The binder covered a patch of its target, a plasmid stabilization protein from Phyllobacteriaceae, where a strand near the N-terminus lay beside helical segments. This surface offered exposed backbone for hydrogen bonding and several aliphatic side chains, with both positive and negative charges among them.

The target sequence was: MKIRLTKAAIRDLREAQTHIAADSEEAARQLVLRLDRAITLPGEKPTIGRPTSEKAIREWSVPGLPFLIPYRIADDAVEIIRLFHTSRMRPPHWL

The binder was a nanobody (VHH), which began as: EVQLVESGGGLVQPGGSLRLSCAASGVTLIILATGWFRQAPGKGREFVATHRDPLFGGRTNYADSVKGRFTISRDNAGNSVYLQMNSLRAEDTAVYYCLFVVRDYSDPSGNIDYWGQGTQVTVSS

The two are predicted to dock like this:
Amino acid sequence: MKIRLTKAAIRDLREAQTHIAADSEEAARQLVLRLDRAITLPGEKPTIGRPTSEKAIREWSVPGLPFLIPYRIADDAVEIIRLFHTSRMRPPHWL
Amino acid sequence: EVQLVESGGGLVQPGGSLRLSCAASGVTLIILATGWFRQAPGKGREFVATHRDPLFGGRTNYADSVKGRFTISRDNAGNSVYLQMNSLRAEDTAVYYCLFVVRDYSDPSGNIDYWGQGTQVTVSS
Repeated sequence: MKIRLTKAAIRDLREAQTHIAADSEEAARQLVLRLDRAITLPGEKPTIGRPTSEKAIREWSVPGLPFLIPYRIADDAVEIIRLFHTSRMRPPHWL
Repeated sequence: EVQLVESGGGLVQPGGSLRLSCAASGVTLIILATGWFRQAPGKGREFVATHRDPLFGGRTNYADSVKGRFTISRDNAGNSVYLQMNSLRAEDTAVYYCLFVVRDYSDPSGNIDYWGQGTQVTVSS
């Protein structure tokens, strides 16, 4: 399926890169590459994430990274809602 | 759909300056890189400048013929790209095209190129 990102998801990626780059630009680059690859997976396997209480929203915990990817299927596309770092306080709703 | 709107071209005397703008709308993916290319009459399209998104290395490159005179930049939201052209010469006369390289997670190559329609720059005494 085609993939699109919300503005919030794009902002999450930039914030993650910026945060880690303050300590190590190489570690930040490696994180971005791993997240970029991880974003492809809900498009290949839309059932990879677990269902949530919000209709049509699934969550995928990225193996080996402290990131959770809430996404939904809408209009024949997978919409990546957030790239959420699991150390943060989880919001009550993704949307 | 992605749409690019270019502006800022025109007629200028040698030694003058112009600032080109290109604004993207409808982008729902990460913009990996932005750039400017130009095409003079009867010639092929040639590279002018590129700026790679900091997420992917943050490199800026210029053609040798424009180094020191042209500056590519991108706004904070990343949906607009600019080309500041100083010390313009007759050889800079061309149609200038903006380029947005967008990450496509469903494309085997991983990228989609979007081109502007072009804006004419004419440097003449």

All structures and outcomes here were computed rather than measured, so every effect on binding is a prediction. Residues are numbered sequentially along each chain, without an antibody numbering scheme.

All three binding loops reached the target in the starting model. In CDR1, Thr28 formed a backbone-to-backbone hydrogen bond with target Leu5, and Ile30 rested against target Leu5 and Leu13. In CDR2, Asp53 made a salt bridge with target Arg14, while Leu55 and Phe56 met at target Val32. In CDR3, Arg103 and Tyr105 both engaged target Asp36. Each variant was built on the incumbent, the best design up to that point.

The first variant combined T28D with R103Y and was predicted to destabilize the complex greatly. Binder Arg103 had formed a salt bridge with target Asp36, which a neutral tyrosine cannot reproduce. Binder Thr28 had bonded through its backbone, something aspartate could in principle also do. The variant had no reliable placement on the target, so the lost charge was a plausible cause but an unproven one.

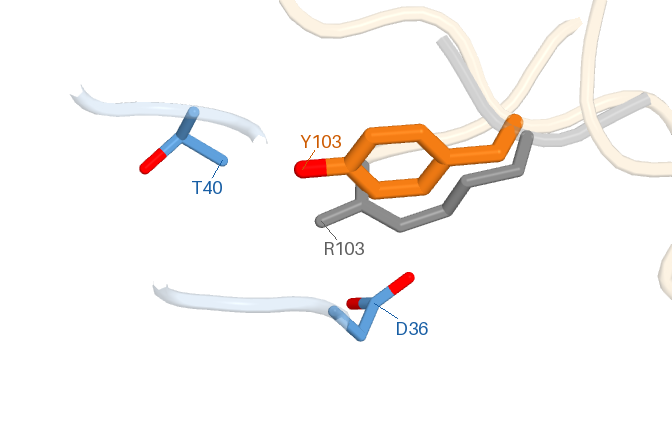
R103Y is shown near target Asp36 and Thr40, overlaid on the earlier pose, with the old side chain gray, the new one orange and target residues blue. Dashes in these pictures mark polar contacts in a single prediction; a bond that most other predictions lack is treated as absent in the text.

With L29I, R103T and Y105L, the modelled interaction became much weaker. Binder Leu29 had only grazed the target, but Tyr105 had nestled among target Ile3, Leu5, Asp36, Ile39 and Thr40 and hydrogen-bonded to Asp36. Leucine lacks both the broad ring and the hydroxyl, and threonine at 103 lacks the charge. No dependable pose emerged, perhaps because both polar links to that aspartate were removed together.

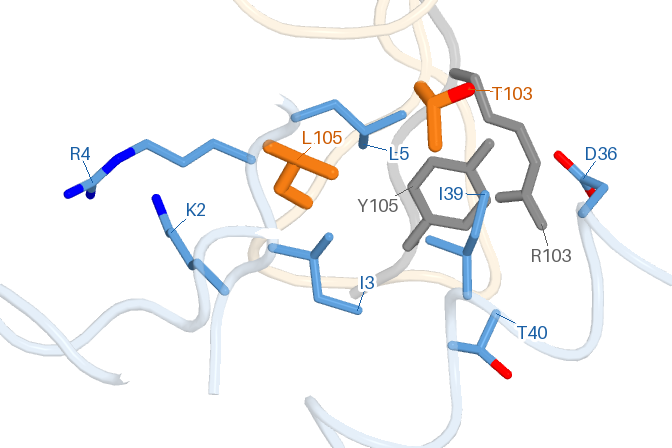
Y105L and R103T are superimposed on the earlier pose beside target Ile3, Leu5, Asp36 and Ile39.

L55A and Y105R were expected to hurt binding badly. Binder Leu55 had lain against target Leu13, Arg14, Gln17 and Val32, a span that alanine is probably too short to cover. Arginine at 105 brought a charge to a position with largely nonpolar neighbours. Either could have been costly, though the model was too uncertain to show new contacts.

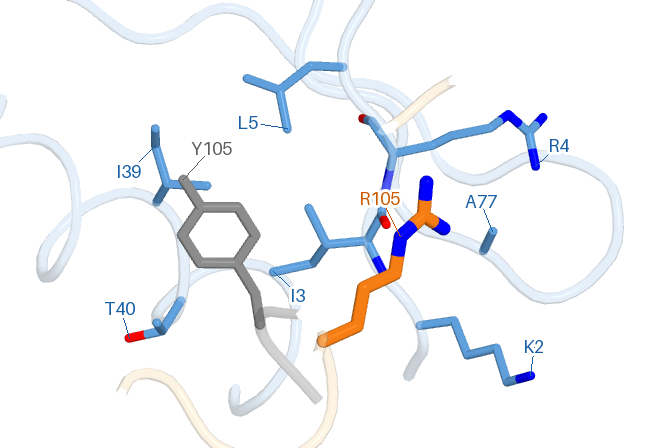
Y105R is placed on the earlier pose with target Ile3, Arg4, Leu5 and Ile39.

A variant carrying D53Y, L55F and R103K was predicted to diminish binding sharply. Tyrosine removed the negative charge that had paired with target Arg14, and phenylalanine put a rigid ring where leucine had fitted. Lysine kept a positive charge for target Asp36, but with less reach and fewer hydrogen-bond donors than arginine. Without a trustworthy pose, these remained only possible explanations.

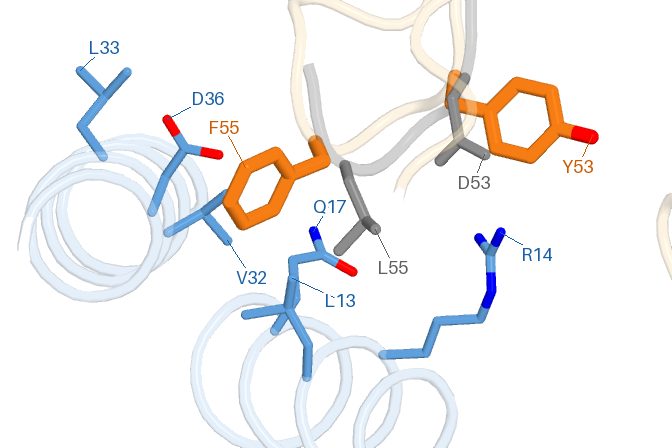
L55F and D53Y are overlaid on the earlier pose near target Leu13, Arg14, Gln17 and Val32.

R103F with S106I, both in CDR3, made the modelled interaction far weaker. Binder Ser106 had merely brushed target Met1 and Lys2, so it had little contact to lose. The binder's position became uncertain, and the likelier reason was that phenylalanine offered target Asp36 no opposite charge.

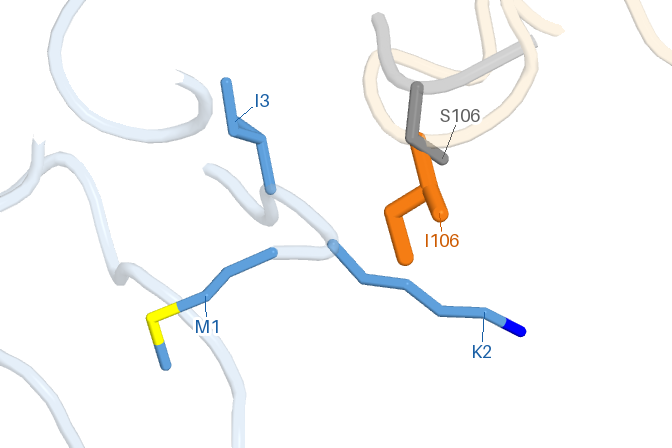
S106I appears on the earlier pose next to target Met1, Lys2 and Ile3.

I30R, L55V and Y105W together were predicted to destabilize the complex severely. Each loop had a packing residue altered: a charge replaced the isoleucine facing target Leu5 and Leu13, position 55 was shortened, and tryptophan added bulk at 105 while dropping the hydroxyl. No convincing arrangement was found, and the share of each change was unknown.

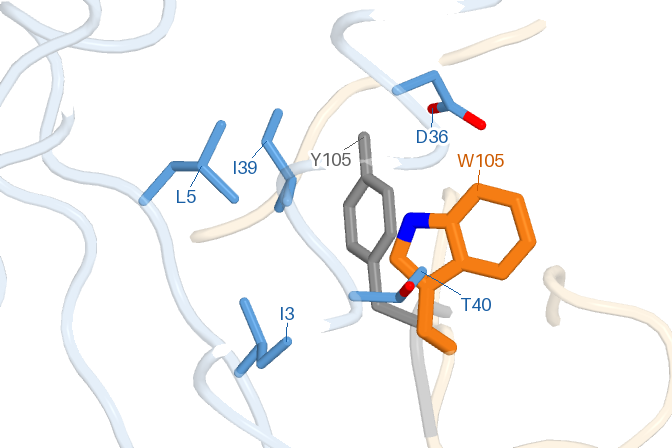
Y105W is set on the earlier pose among target Ile3, Leu5, Asp36, Ile39 and Thr40.

D53W and S106G were expected to hurt a great deal. Binder Arg103 and Tyr105 were intact here, yet the nanobody still could not be placed with confidence. Losing the salt bridge to target Arg14 seemed more consequential than losing the faint contacts of binder Ser106, although glycine might also have loosened CDR3.

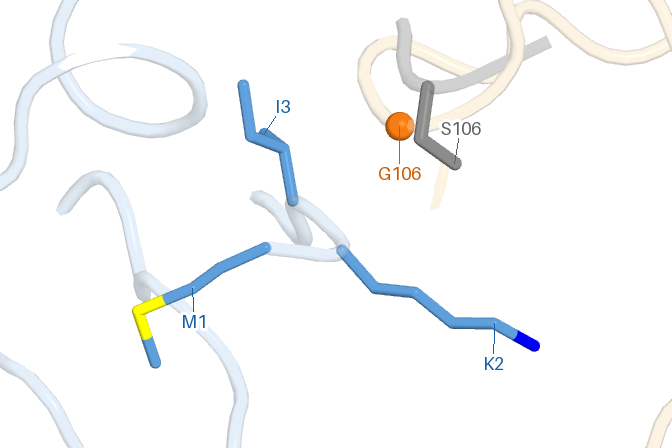
S106G is drawn on the earlier pose with target Met1, Lys2 and Ile3.

For R103S with S106K, predicted binding was greatly diminished. Serine could not sustain the salt bridge to target Asp36, and no credible pose resulted. The lysine preserved the loop's net charge, but at a position that had been near target Lys2, suggesting that the location of a charge mattered more than the total.

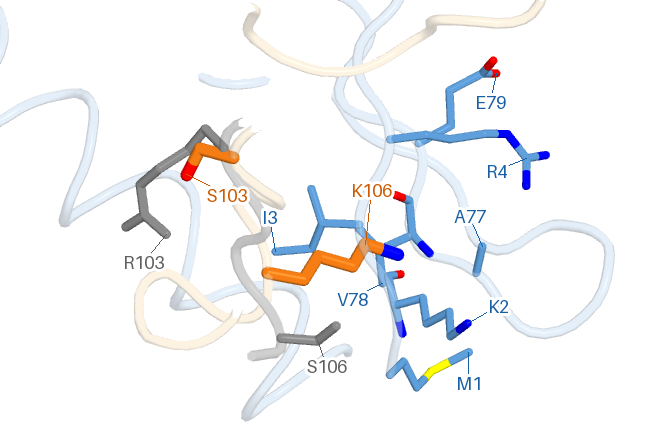
R103S and S106K are superimposed on the earlier pose, with target Met1, Lys2, Arg4 and Glu79 in view.

The modelled interaction also got much weaker with F56L, R103K and Y105W. These looked like mild substitutions, keeping a hydrophobic residue for target Val32, a cation for target Asp36 and an aromatic ring at 105. That the pose became unreliable anyway suggested that exact shape mattered at one or more of these positions. The starting design remained the incumbent.

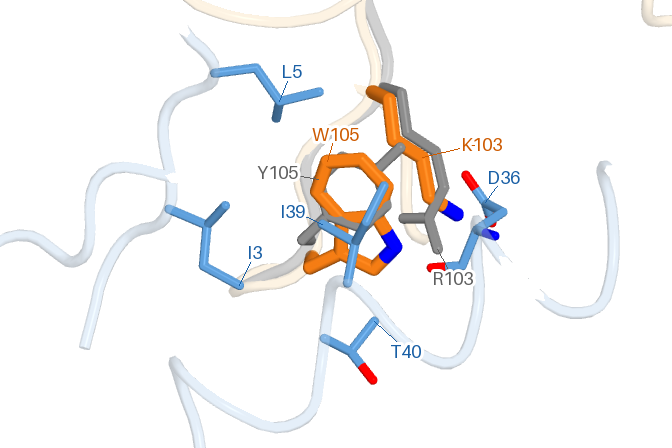
Y105W and R103K are shown on the earlier pose against target Ile3, Asp36, Ile39 and Thr40.

L29N and P54S were predicted to stabilize the complex. Where binder Leu29 had only skimmed the target strand, Asn29 hydrogen-bonded to the backbone of target Ile3 and Leu5. An amide suits exposed backbone because it can both donate and accept hydrogen bonds. In CDR2, Pro54 had brushed target Gln17, and Ser54 brushed target Arg14 instead. Elsewhere, binder Phe56 gained packing against target Leu33, as did binder Arg103 against target Asp36. The new hydrogen bonds may have contributed, but neither change was tested alone. Both passed into the new incumbent.

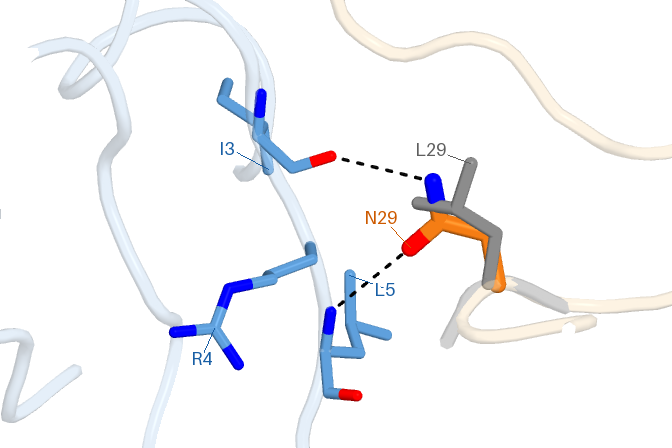
L29N is shown alongside target Ile3, Arg4 and Leu5.

F56H with D107G was expected to hurt. Binder Phe56 had leaned on target Val32 and Leu33, whereas the smaller, more polar histidine held no lasting contact. Position 107 in CDR3 only grazed target Thr40 before and after. Binder Ser54 picked up a backbone hydrogen bond to target Gln17, which apparently did not make up for the lost packing or any added loop flexibility. Neither change was kept.

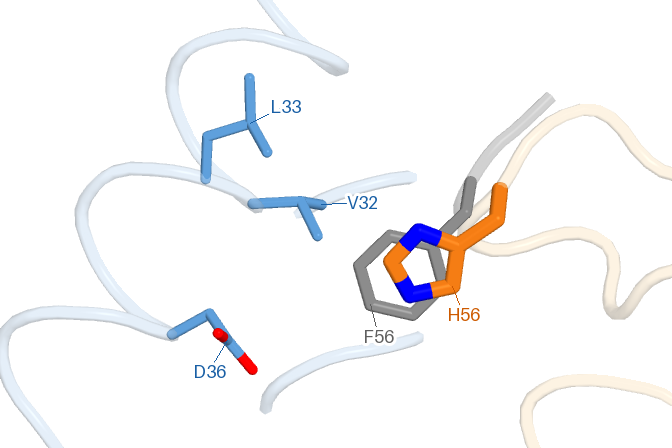
F56H is pictured with target Val32, Leu33 and Asp36.

R103E and Y105Q were predicted to diminish binding drastically. Glutamate put a negative charge where arginine had paired with target Asp36, presumably turning attraction into repulsion. Glutamine can form hydrogen bonds but has no ring to spread across the nearby hydrophobic side chains. The variant yielded no dependable pose.

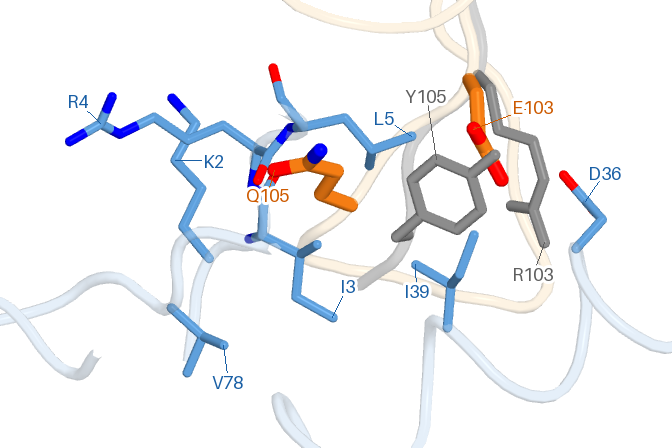
Y105Q and R103E are overlaid on the earlier pose near target Ile3, Leu5, Asp36 and Ile39.

With D53Y and P108R, the modelled interaction became far weaker. Binder Pro108 in CDR3 had lightly touched target Asp36, Thr40 and Glu44, acidic surroundings that might seem to suit arginine, but the pose was too uncertain to establish any new pairing. The salt bridge to target Arg14 was again forfeited, and removing proline may also have altered the loop's shape.

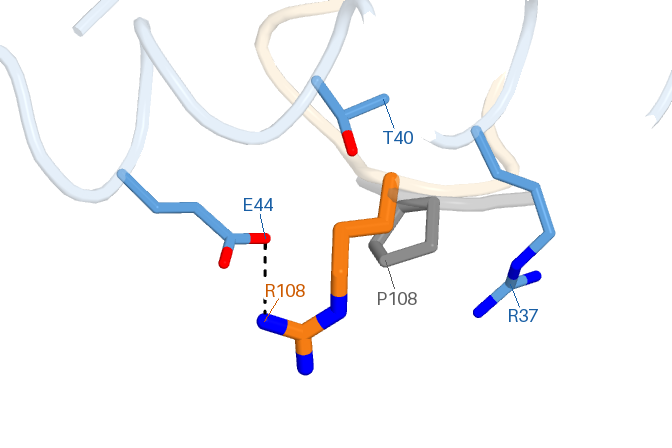
P108R is shown near target Arg37, Thr40 and Glu44.

T28I and I30H, both in CDR1, were predicted to destabilize the complex. In this incumbent, Thr28 made only glancing contacts, and Ile28 added packing against target Arg4. Binder His30 exchanged the isoleucine's contact with target Leu5 for a hydrogen bond to target Asp36. One reading was that nonpolar packing at 30 was worth more than these additions, since a polar group must shed water to bond at an interface. The incumbent stood.

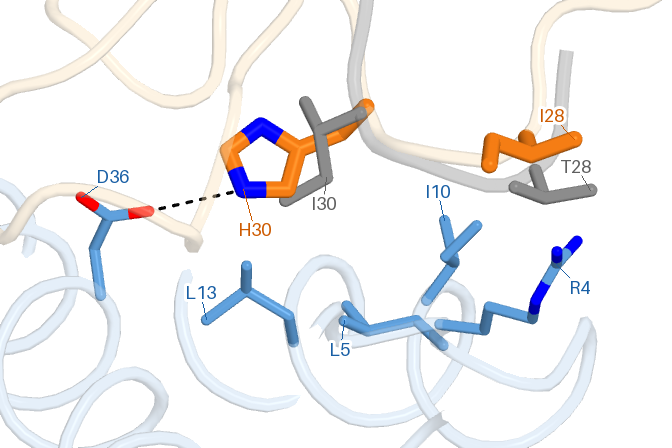
I30H and T28I appear with target Arg4, Leu5, Leu13 and Asp36.

A33R and D107T were expected to help. Position 33 in CDR1 had no persistent contact with the target as either alanine or arginine, and position 107 stayed at the fringe of target Thr40. The contacts did not explain the gain. Both changes were carried forward.

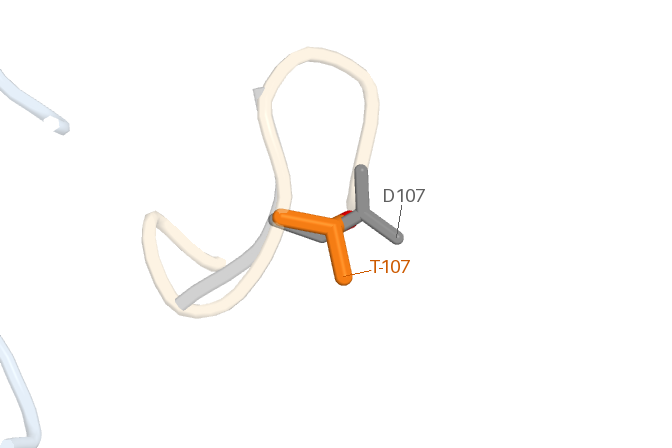
D107T is shown with no target residue near enough to be drawn.

R103F with P108D was predicted to diminish binding steeply. Phenylalanine again removed the charge that had paired with target Asp36, while the new aspartate sat where proline had skirted that same acidic residue and target Thr40. Lost attraction and added repulsion were both plausible, though no reliable pose was available to confirm either.

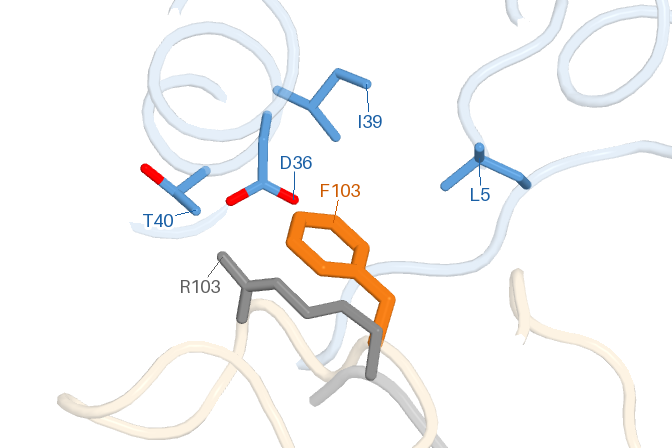
R103F is drawn with target Leu5, Asp36, Ile39 and Thr40.

T28R and N111R made the modelled interaction stronger. Binder Thr28 had just grazed target Leu5 and Ile10. Arg28 made a backbone-to-backbone hydrogen bond with target Leu5, formed a salt bridge with target Glu79 and lay against target Arg4, gains that may have outweighed the closeness of two positive charges. Position 111 in CDR3 had no stable contact in either form. Binder Ile30 regained target Leu13, while binder Asn29 lost its hydrogen bond to target Leu5 and binder Tyr105 lost its packing there. This variant became the incumbent, with the credit unresolved between its changes.

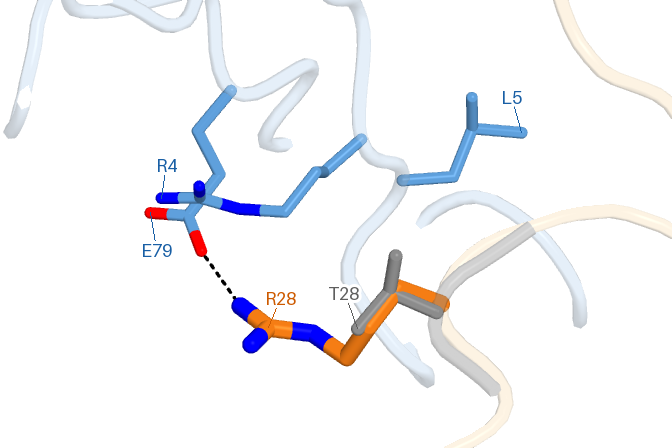
T28R is shown beside target Arg4, Leu5 and Glu79.

R103Y and Y105L were expected to hurt severely. The pair in effect moved the tyrosine along CDR3, removing the groups that had formed the salt bridge and hydrogen bond with target Asp36. The binder had no well-defined placement, suggesting that the gains made elsewhere could not substitute for these CDR3 contacts.

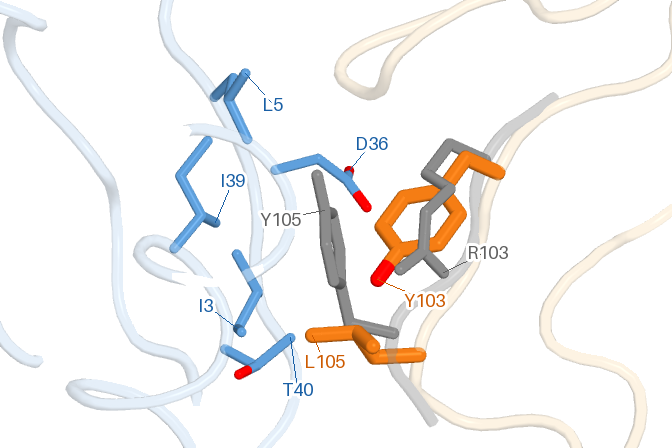
Y105L and R103Y are set on the earlier pose with target Ile3, Leu5, Asp36, Ile39 and Thr40.

N29S, S54G and L55M were predicted to boost binding. Binder Ser29 gave up the asparagine's hydrogen bond to the backbone of target Ile3 and only brushed target Ile10, while Gly54 stayed peripheral, near target Gln17. Binder Met55 kept the leucine's packing with target Leu13, Arg14 and Gln17, but not Val32. Meanwhile, binder Ile30 gained target Ile10 and binder Tyr105 recovered target Leu5. Smaller or more flexible residues may have let the loops settle more closely, though no single change could be credited. All three were kept.

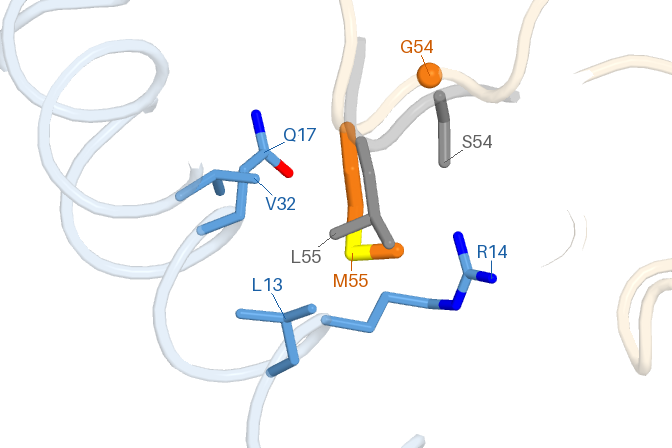
L55M and S54G are pictured with target Leu13, Arg14, Gln17 and Val32.

That variant was the best design overall, and its modelled interaction was far stronger than that of the start, with a confidently predicted interface. It differed from the starting design by T28R, L29S, A33R, P54G, L55M, D107T and N111R.

Its sequence was: EVQLVESGGGLVQPGGSLRLSCAASGVRSIILRTGWFRQAPGKGREFVATHRDGMFGGRTNYADSVKGRFTISRDNAGNSVYLQMNSLRAEDTAVYYCLFVVRDYSTPSGRIDYWGQGTQVTVSS

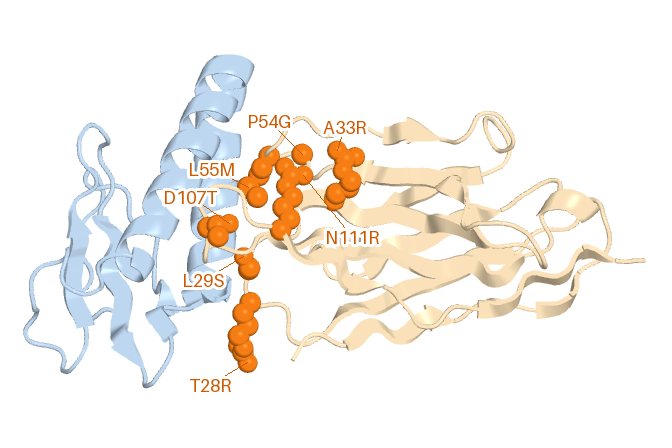
The whole final complex is shown with the target pale blue, the binder pale orange and the side chains that differ from the start as orange spheres.

The predictions favored a binder that covered the target's aliphatic surface and matched the charges beside it. In CDR3, that meant Arg103 paired with target Asp36, and Tyr105 hydrogen-bonded to the same aspartate while resting against target Ile3, Leu5, Ile39 and Thr40. In CDR2, it meant Asp53 opposite target Arg14, a flexible nonpolar residue such as methionine or leucine at 55, and Phe56 against target Val32. In CDR1, it meant Ile30 on target Leu5, Ile10 and Leu13, and Arg28 lying along target Arg4 with its backbone bonded to target Leu5. That arginine's salt bridge to target Glu79 was not among the final contacts, and framework Arg74 remained near the like charge of target Arg14, as it had been from the start.

The predictions disfavored every variant that replaced binder Asp53, Arg103 or Tyr105, even with lysine at 103 or tryptophan at 105, as well as those with polar or charged residues at 30 or 56. Because changes always came in groups, these were patterns across variants and not isolated effects. The predicted gains came from keeping those core residues and varying the positions around them.